The target is large ribosomal subunit protein uL18.

Target sequence: MGTKESTQRRAQRVRRQIRKVAGERPRLSVHRTSKNIYVQVIDDAKGHTIAAASTLEKDLKGSLKTGADTAAAAAIGKLIAERATKAGVKEVVFDRGPYIYHGRVKALAEAAREGGLSF

Starting antibody Fv, numbered sequentially along each chain: VH: EVQLVQSGAEVKKPGSSVKVSCKASGGSSDNTAISWVRQAPGQGLEWMGAIIPHFGMTNYAQKFQGRVTITADESTSTAYMELSSLRSEDTAVYYCARSKHPDSPLDYWGQGTLVTVSS VL: NFMLTQPHSVSESPGKTVTISCTRSSGSFKKFYVQWYQQRPGSAPTTVIYEDNKRPSGVPDRFSGSIDSSSNSASLTISGLKTEDEADYYCQSEDTAGFARVFGGGTKLTVL

Computed backbone of the complex, before any changes:
Amino acid sequence: MGTKESTQRRAQRVRRQIRKVAGERPRLSVHRTSKNIYVQVIDDAKGHTIAAASTLEKDLKGSLKTGADTAAAAAIGKLIAERATKAGVKEVVFDRGPYIYHGRVKALAEAAREGGLSF
Amino acid sequence: EVQLVQSGAEVKKPGSSVKVSCKASGGSSDNTAISWVRQAPGQGLEWMGAIIPHFGMTNYAQKFQGRVTITADESTSTAYMELSSLRSEDTAVYYCARSKHPDSPLDYWGQGTLVTVSS
Amino acid sequence: NFMLTQPHSVSESPGKTVTISCTRSSGSFKKFYVQWYQQRPGSAPTTVIYEDNKRPSGVPDRFSGSIDSSSNSASLTISGLKTEDEADYYCQSEDTAGFARVFGGGTKLTVL
């Protein structure tokens, strides 16, 4: 029973709590795998992704040592902040997903703040 | 070998909903994505959305936002696409397709599910 | 959002070479890969080119892909045309805004 609390269920619980308190601010959502990091800035009211970034992008494959370390996470955080601010988004609610706030998730969040996102 | 087997053809009335299933066999990873692509009679391919089942991470084409919901059940290796408020122009073959990553080629396709919406 | 524009149809004789174009309306093929899919009537699509110019195992080397960054276009070239190449061909690329895929409108290849 406890071991089946999947990544999906933990993420859904966090998202429900965020929606309960977020209002109309877009959500900065983080997903990571063993090899890669994905982020989205989502307008939940419209179900629309405003901006996204991943370590799988053609441009990034040549410039990153790996898609799985804190340096890659920081690169993605900077990139998503650049894209979101260009789309007119400055304030977001950070959705860390099922992850503890440390390591790669922390590096991403700090880089996103340095890049101009408020959360 | 990866195989995707979809649920059978459906006939629906306007205003109703349809839910198509896609059962995957074969290996997968935490990056594996399932896309839904439809094709109206005599028309081209149209991407509707995708899910990364491991995370429950979804993204939808803007045209379908608000009407499409894509889910996955990892315990049964099955993805689902539900399209609501059906109209006659939703008559199409609906494919599920699998990729190694969200932005890699769609290398494995289901057999397609014909959904006919008639009044 | 962006569009991929393909010619509606092309035709050519057996043994000849055909090129199918795919033009991207915004964003650059320098930053985003193109994939090409073949669809025969009644069948699901199959990949014939991925990551701009790579062939999956089993796809003949007479299929090739290329990018022209100056015109922001991709091309599928099929040399030594065979009647079995008669099919619909779709280009596909992605969007930075959300891992969204966009297909071109498709090109019907007729081999006469």

All structures and binding effects described here were computed rather than measured.

## Round 1: N59Q and K30E

With heavy-chain N59Q and light-chain K30E, predicted binding deteriorated relative to the starting design. Heavy-chain Asn59 in CDR-H2 had grazed target Gln40 and Thr49, while light-chain Lys30 in CDR-L1 had brushed target Lys58 and Asp59. The variant could not be placed reliably, so its contacts offered no explanation. The start remained the template, the best design so far.

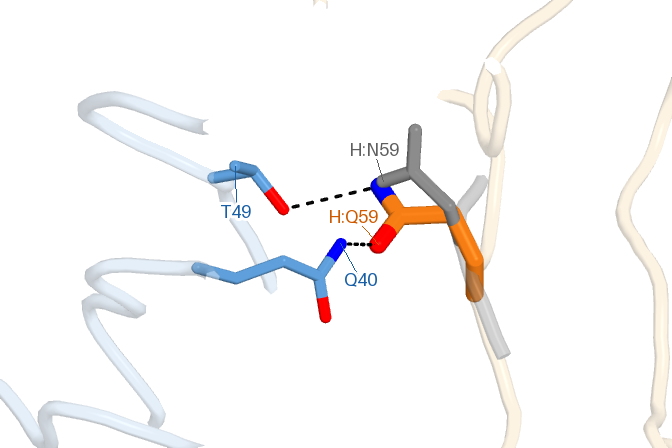
Heavy-chain N59Q beside target Gln40 and Thr49, with the old side chain gray, the new one orange and target residues blue. Dashes in these pictures mark polar contacts in a single prediction; the discussion ignores those that don't recur across predictions.

## Round 2: F32W, Y33K and A97L

The model said that light-chain F32W, Y33K and A97L greatly weakened the interface. In CDR-L1, Tyr33 had rested against target Lys58, which Phe32 only skimmed; Ala97 in CDR-L3 had lain near target Thr49, Ala51 and Ala52. Placing a lysine beside Lys58 may have caused repulsion, but with three swaps and no dependable pose, the cause stayed uncertain. All were dropped.

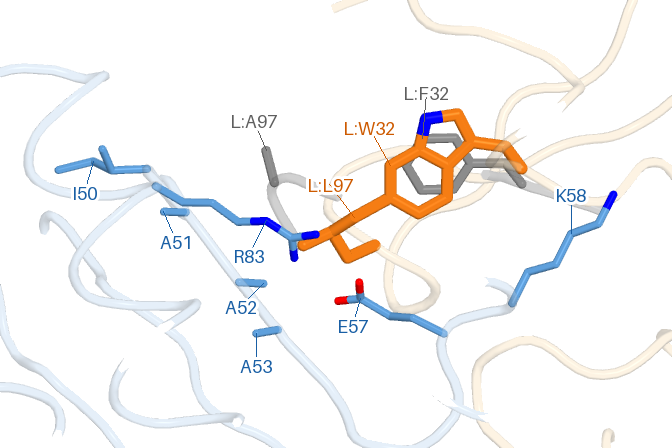
Light-chain A97L and F32W, laid onto the template's pose near target Ala52, Lys58 and Arg83.

## Round 3: N31D

Predicted binding by the heavy-chain N31D variant surpassed that of the template. Asn31 in CDR-H1 had hydrogen-bonded to target Thr33 and Tyr38. Aspartate kept both bonds, added one to target Asn36 and settled against Tyr38, although light-chain Thr96 lost contact with target Arg83. A carboxylate can accept hydrogen bonds from hydroxyls and amides, though the extra bond need not have caused the gain. This variant became the template.

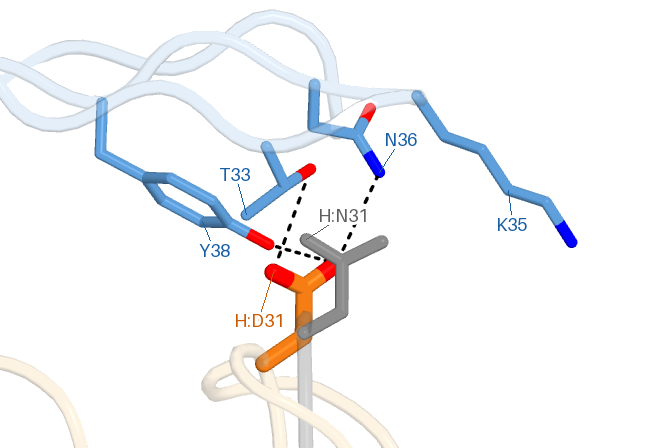
Heavy-chain N31D among target Thr33, Lys35, Asn36 and Tyr38.

## Round 4: D31S

If heavy-chain D31S were made, the model suggested, binding would probably be about the same. The shorter serine gave up the hydrogen bonds and scarcely reached target Thr33 and Tyr38, while heavy-chain His54 gained contact with target Lys4. Either that contact compensated, or the bonds mattered less than they appeared to. Asp31 stayed.

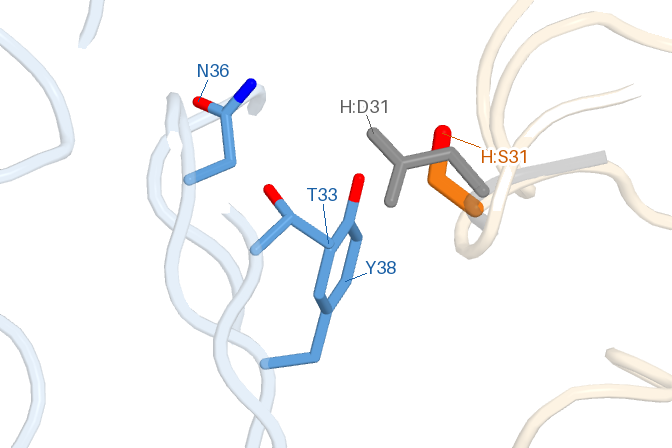
Heavy-chain D31S with target Thr33, Asn36 and Tyr38.

## Round 5: D30S and F32S

With heavy-chain D30S and light-chain F32S engineered in, the target was predicted to find the antibody a tighter partner. Heavy-chain Ser30 in CDR-H1 touched target Thr33 more lightly than aspartate had, and light-chain position 32 remained at the fringe of target Lys58. Elsewhere, heavy-chain Phe55 gained packing against target Tyr38. The swapped residues' own contacts did not explain the improvement. Both serines were carried forward.

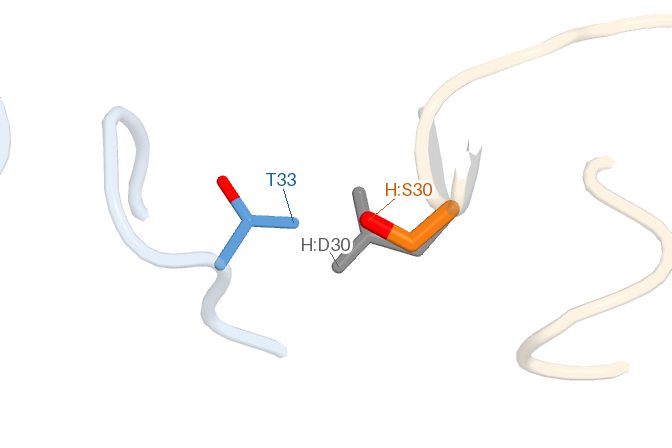
Heavy-chain D30S next to target Thr33.

## Round 6: H101Y

With heavy-chain H101Y, computed binding persisted essentially unchanged. Both histidine and tyrosine at this CDR-H3 position leaned on target Leu56, suggesting that either ring could cover the leucine. Heavy-chain Asp31 lost its packing against target Tyr38, and the template kept His101.

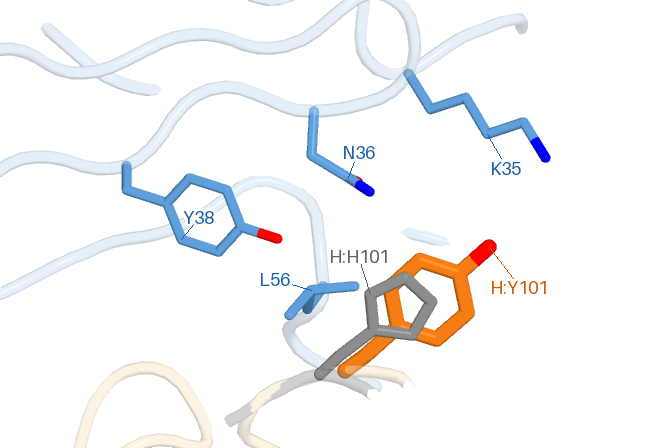
Heavy-chain H101Y near target Lys35, Asn36, Tyr38 and Leu56.

## Round 7: A97S

The model said that light-chain A97S left the interface about as strong as before. Ala97 had contacted target Ala52 and hydrogen-bonded through its backbone to target Ser54. Serine retained only the Ala52 contact, and its hydroxyl brought no evident benefit. The swap was not kept.

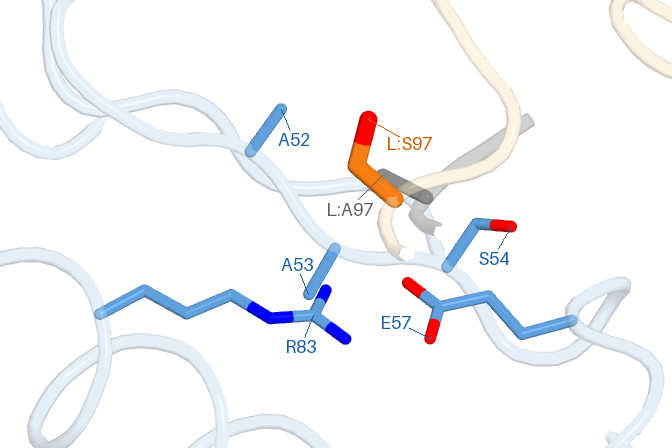
Light-chain A97S beside target Ala52, Ser54 and Arg83.

## Round 8: S32P and F99Y

Predicted binding by the light-chain S32P and F99Y variant trailed far behind that of the template. Phe99 in CDR-L3 had only grazed target Gln40 in this comparison, whereas tyrosine lay along target Ala52, Ala53 and Ser54 and hydrogen-bonded to the Ala53 backbone. Pro32, like serine, hardly met target Lys58, to which the backbone of light-chain Lys30 gained a hydrogen bond.

These added contacts did not explain the loss. Proline may have strained CDR-L1, or burying the tyrosine hydroxyl may have been costly. Both swaps were discarded.

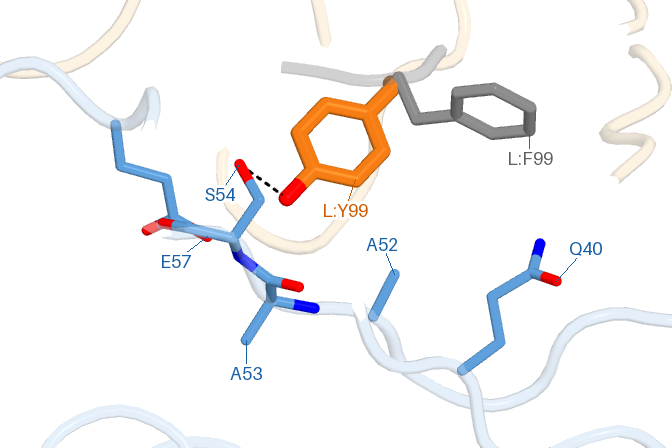
Light-chain F99Y with target Gln40, Ala52, Ala53 and Ser54.

## Round 9: D31E and N59V

If heavy-chain D31E and N59V were made, binding was expected to be largely untouched. The longer Glu31 packed against and hydrogen-bonded to target Thr33, Asn36 and Tyr38, the patch aspartate had occupied. Val59 brushed target Gln40 but no longer Thr49. The patch seemed to accommodate either acid, and the template stayed as it was.

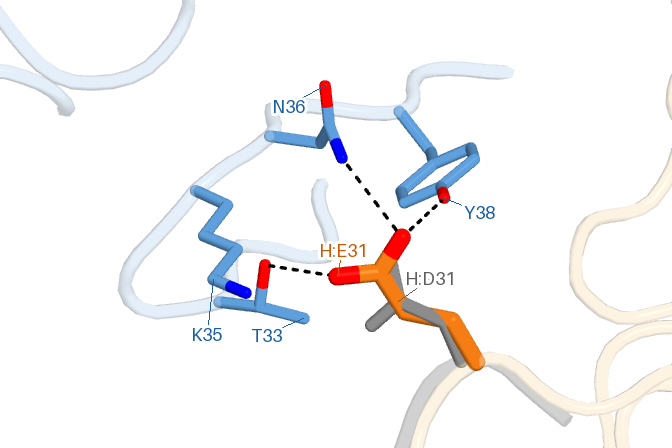
Heavy-chain D31E among target Thr33, Lys35, Asn36 and Tyr38.

## Round 10: K30D

With light-chain K30D built in, the target was predicted to find much the same partner. Both lysine and aspartate made only glancing contact with target Lys58, and heavy-chain Glu74 lost a hydrogen bond to target Gln8. The position was perhaps too peripheral for an opposite charge to help, and Lys30 was retained.

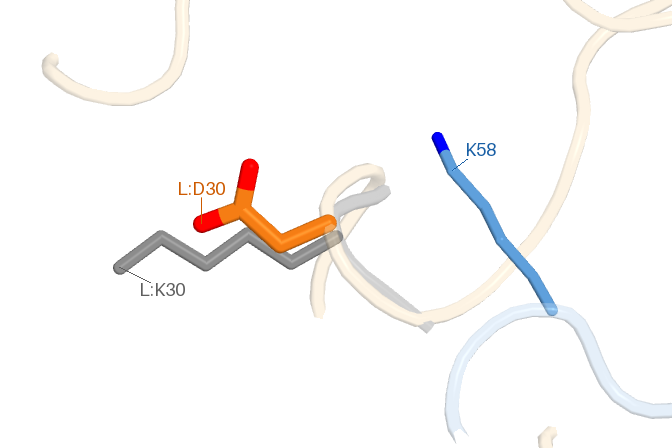
Light-chain K30D near target Lys58.

## Round 11: D103M

With heavy-chain D103M, predicted binding improved on the template. Asp103 in CDR-H3 had contacted target Leu56; methionine kept that contact and extended to target Glu57. A flexible, nonpolar side chain plausibly suited the leucine better, while also removing a negative charge near the glutamate. Met103 joined the template.

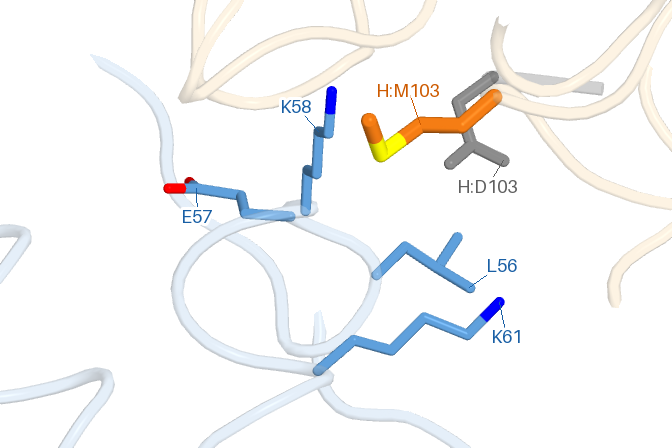
Heavy-chain D103M beside target Leu56, Glu57, Lys58 and Lys61.

## Round 12: S30D and F55I

The model said that heavy-chain S30D and F55I strengthened the interface. The restored Asp30 pressed against target Thr33 and hydrogen-bonded to both the backbone and side chain of target Ser34. In CDR-H2, Ile55 kept phenylalanine's contacts with target His31, Thr33 and Tyr38 but lost Arg32. Heavy-chain Asp31 also gained packing against target Asn36, and the light-chain Ser32 backbone bonded to target Lys58.

Since Asp30 had been removed in a favorable pair earlier, its value may have depended on its neighbors. Both swaps were adopted, with neither effect isolated.

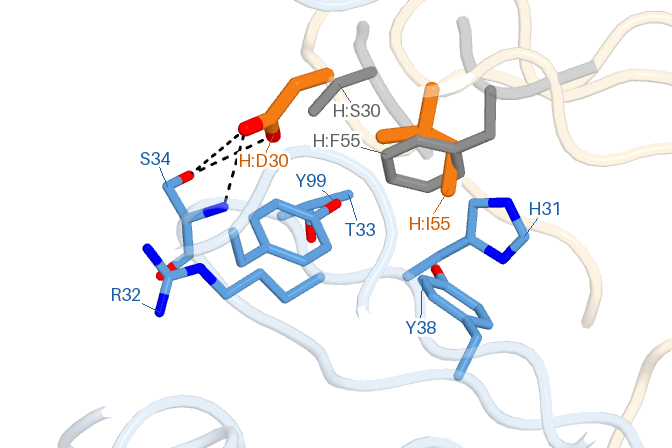
Heavy-chain F55I and S30D with target His31, Arg32, Thr33, Ser34 and Tyr38.

## Round 13: F99M

Computed binding by the light-chain F99M variant resembled that of the template. Phe99 by now lay against target Tyr38, Val39, Gln40, Ala52 and Ser54, while methionine met only Tyr38 and Ala52. Nonpolar contact with those residues apparently sufficed without an aromatic ring. The template was unchanged.

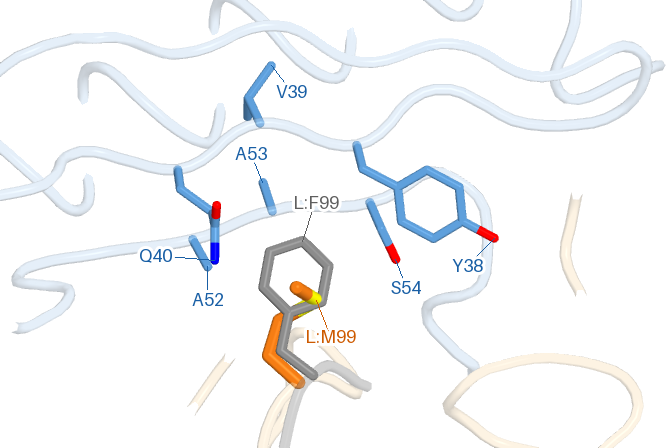
Light-chain F99M facing target Tyr38, Val39, Gln40, Ala52 and Ser54.

## Round 14: I55L, G98L and F99M

With heavy-chain I55L and light-chain G98L and F99M engineered in, the antibody was predicted to be a tighter partner. Heavy-chain Leu55 preserved isoleucine's contacts with target His31, Thr33 and Tyr38. In CDR-L3, Leu98 skimmed the target strand from Thr49 to Ala52, where glycine had made no steady contact, and Met99 again met target Tyr38 and Ala52.

Light-chain Ala97 traded its packing against target Ala52 for a backbone-to-backbone hydrogen bond and reached target Arg83, while heavy-chain Asn59 bonded to target Gln40. Heavy-chain Pro102 lost contact with target Leu56, and light-chain Ser32 lost its bond to target Lys58. Because F99M alone had been neutral, the gain probably required at least one leucine. All three swaps were kept.

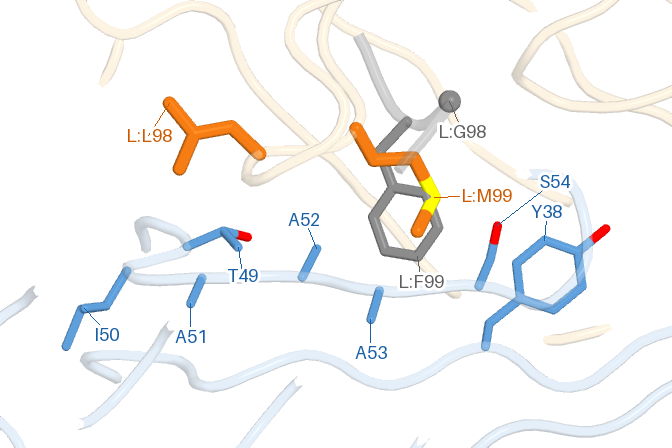
Light-chain F99M and G98L alongside target Tyr38 and the strand from Thr49 to Ser54.

## Round 15: L55F and M57F

With heavy-chain L55F and M57F, predicted binding deteriorated. In CDR-H2, Phe55 kept target His31 and Thr33 and gained Arg32 but lost Tyr38, against which heavy-chain Asp31 now packed. Phe57 matched methionine's contacts with target His31, Tyr38 and Gln40. Two rigid rings close together may have fitted less well than flexible side chains, though neither swap was tested alone. Both were rejected.

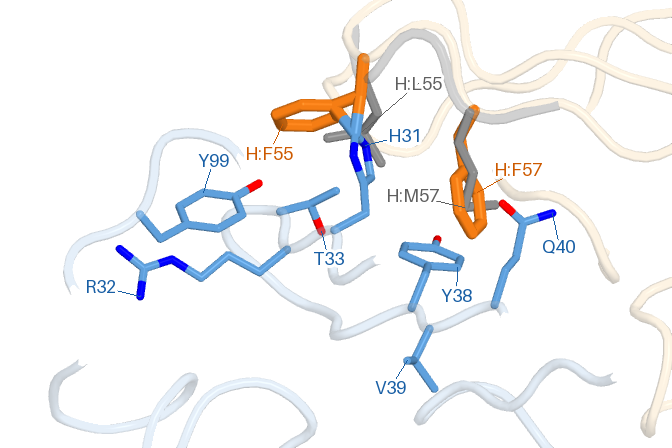
Heavy-chain L55F and M57F near target His31, Arg32, Thr33, Tyr38 and Gln40.

## The resulting design

The round 14 variant was the best overall, with predicted binding far better than the start and a confidently modelled interface. It carried heavy-chain N31D, F55L and D103M, and light-chain F32S, G98L and F99M.

Final sequence: VH: EVQLVQSGAEVKKPGSSVKVSCKASGGSSDDTAISWVRQAPGQGLEWMGAIIPHLGMTNYAQKFQGRVTITADESTSTAYMELSSLRSEDTAVYYCARSKHPMSPLDYWGQGTLVTVSS VL: NFMLTQPHSVSESPGKTVTISCTRSSGSFKKSYVQWYQQRPGSAPTTVIYEDNKRPSGVPDRFSGSIDSSSNSASLTISGLKTEDEADYYCQSEDTALMARVFGGGTKLTVL

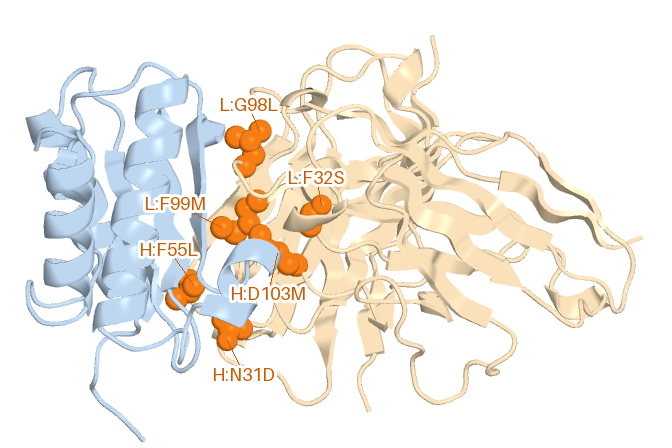
The final complex, with the target pale blue, the antibody pale orange and side chains that differ from the start as orange spheres.

On the heavy chain, the predictions favored hydrogen-bond acceptors at positions 30 and 31, facing target Thr33, Ser34, Asn36 and Tyr38, although serine also served at 31. They favored flexible, nonpolar side chains at 55 and 57 over target His31 and Tyr38, with a ring at 101 and methionine at 103 against target Leu56. Only N31D and D103M improved predicted binding as single swaps.

On the light chain, the favored design placed a small residue at 97 and methionine or phenylalanine at 99 against target Ala52. Its Tyr33 engaged target Lys58 and Lys61, which formed salt bridges with light-chain Asp52 and Glu51, respectively.

The predictions argued against paired phenylalanines at heavy-chain 55 and 57, heavy-chain Gln59 with light-chain Glu30, and especially the light-chain combinations of Pro32 with Tyr99 and of Trp32 with Lys33 and Leu97.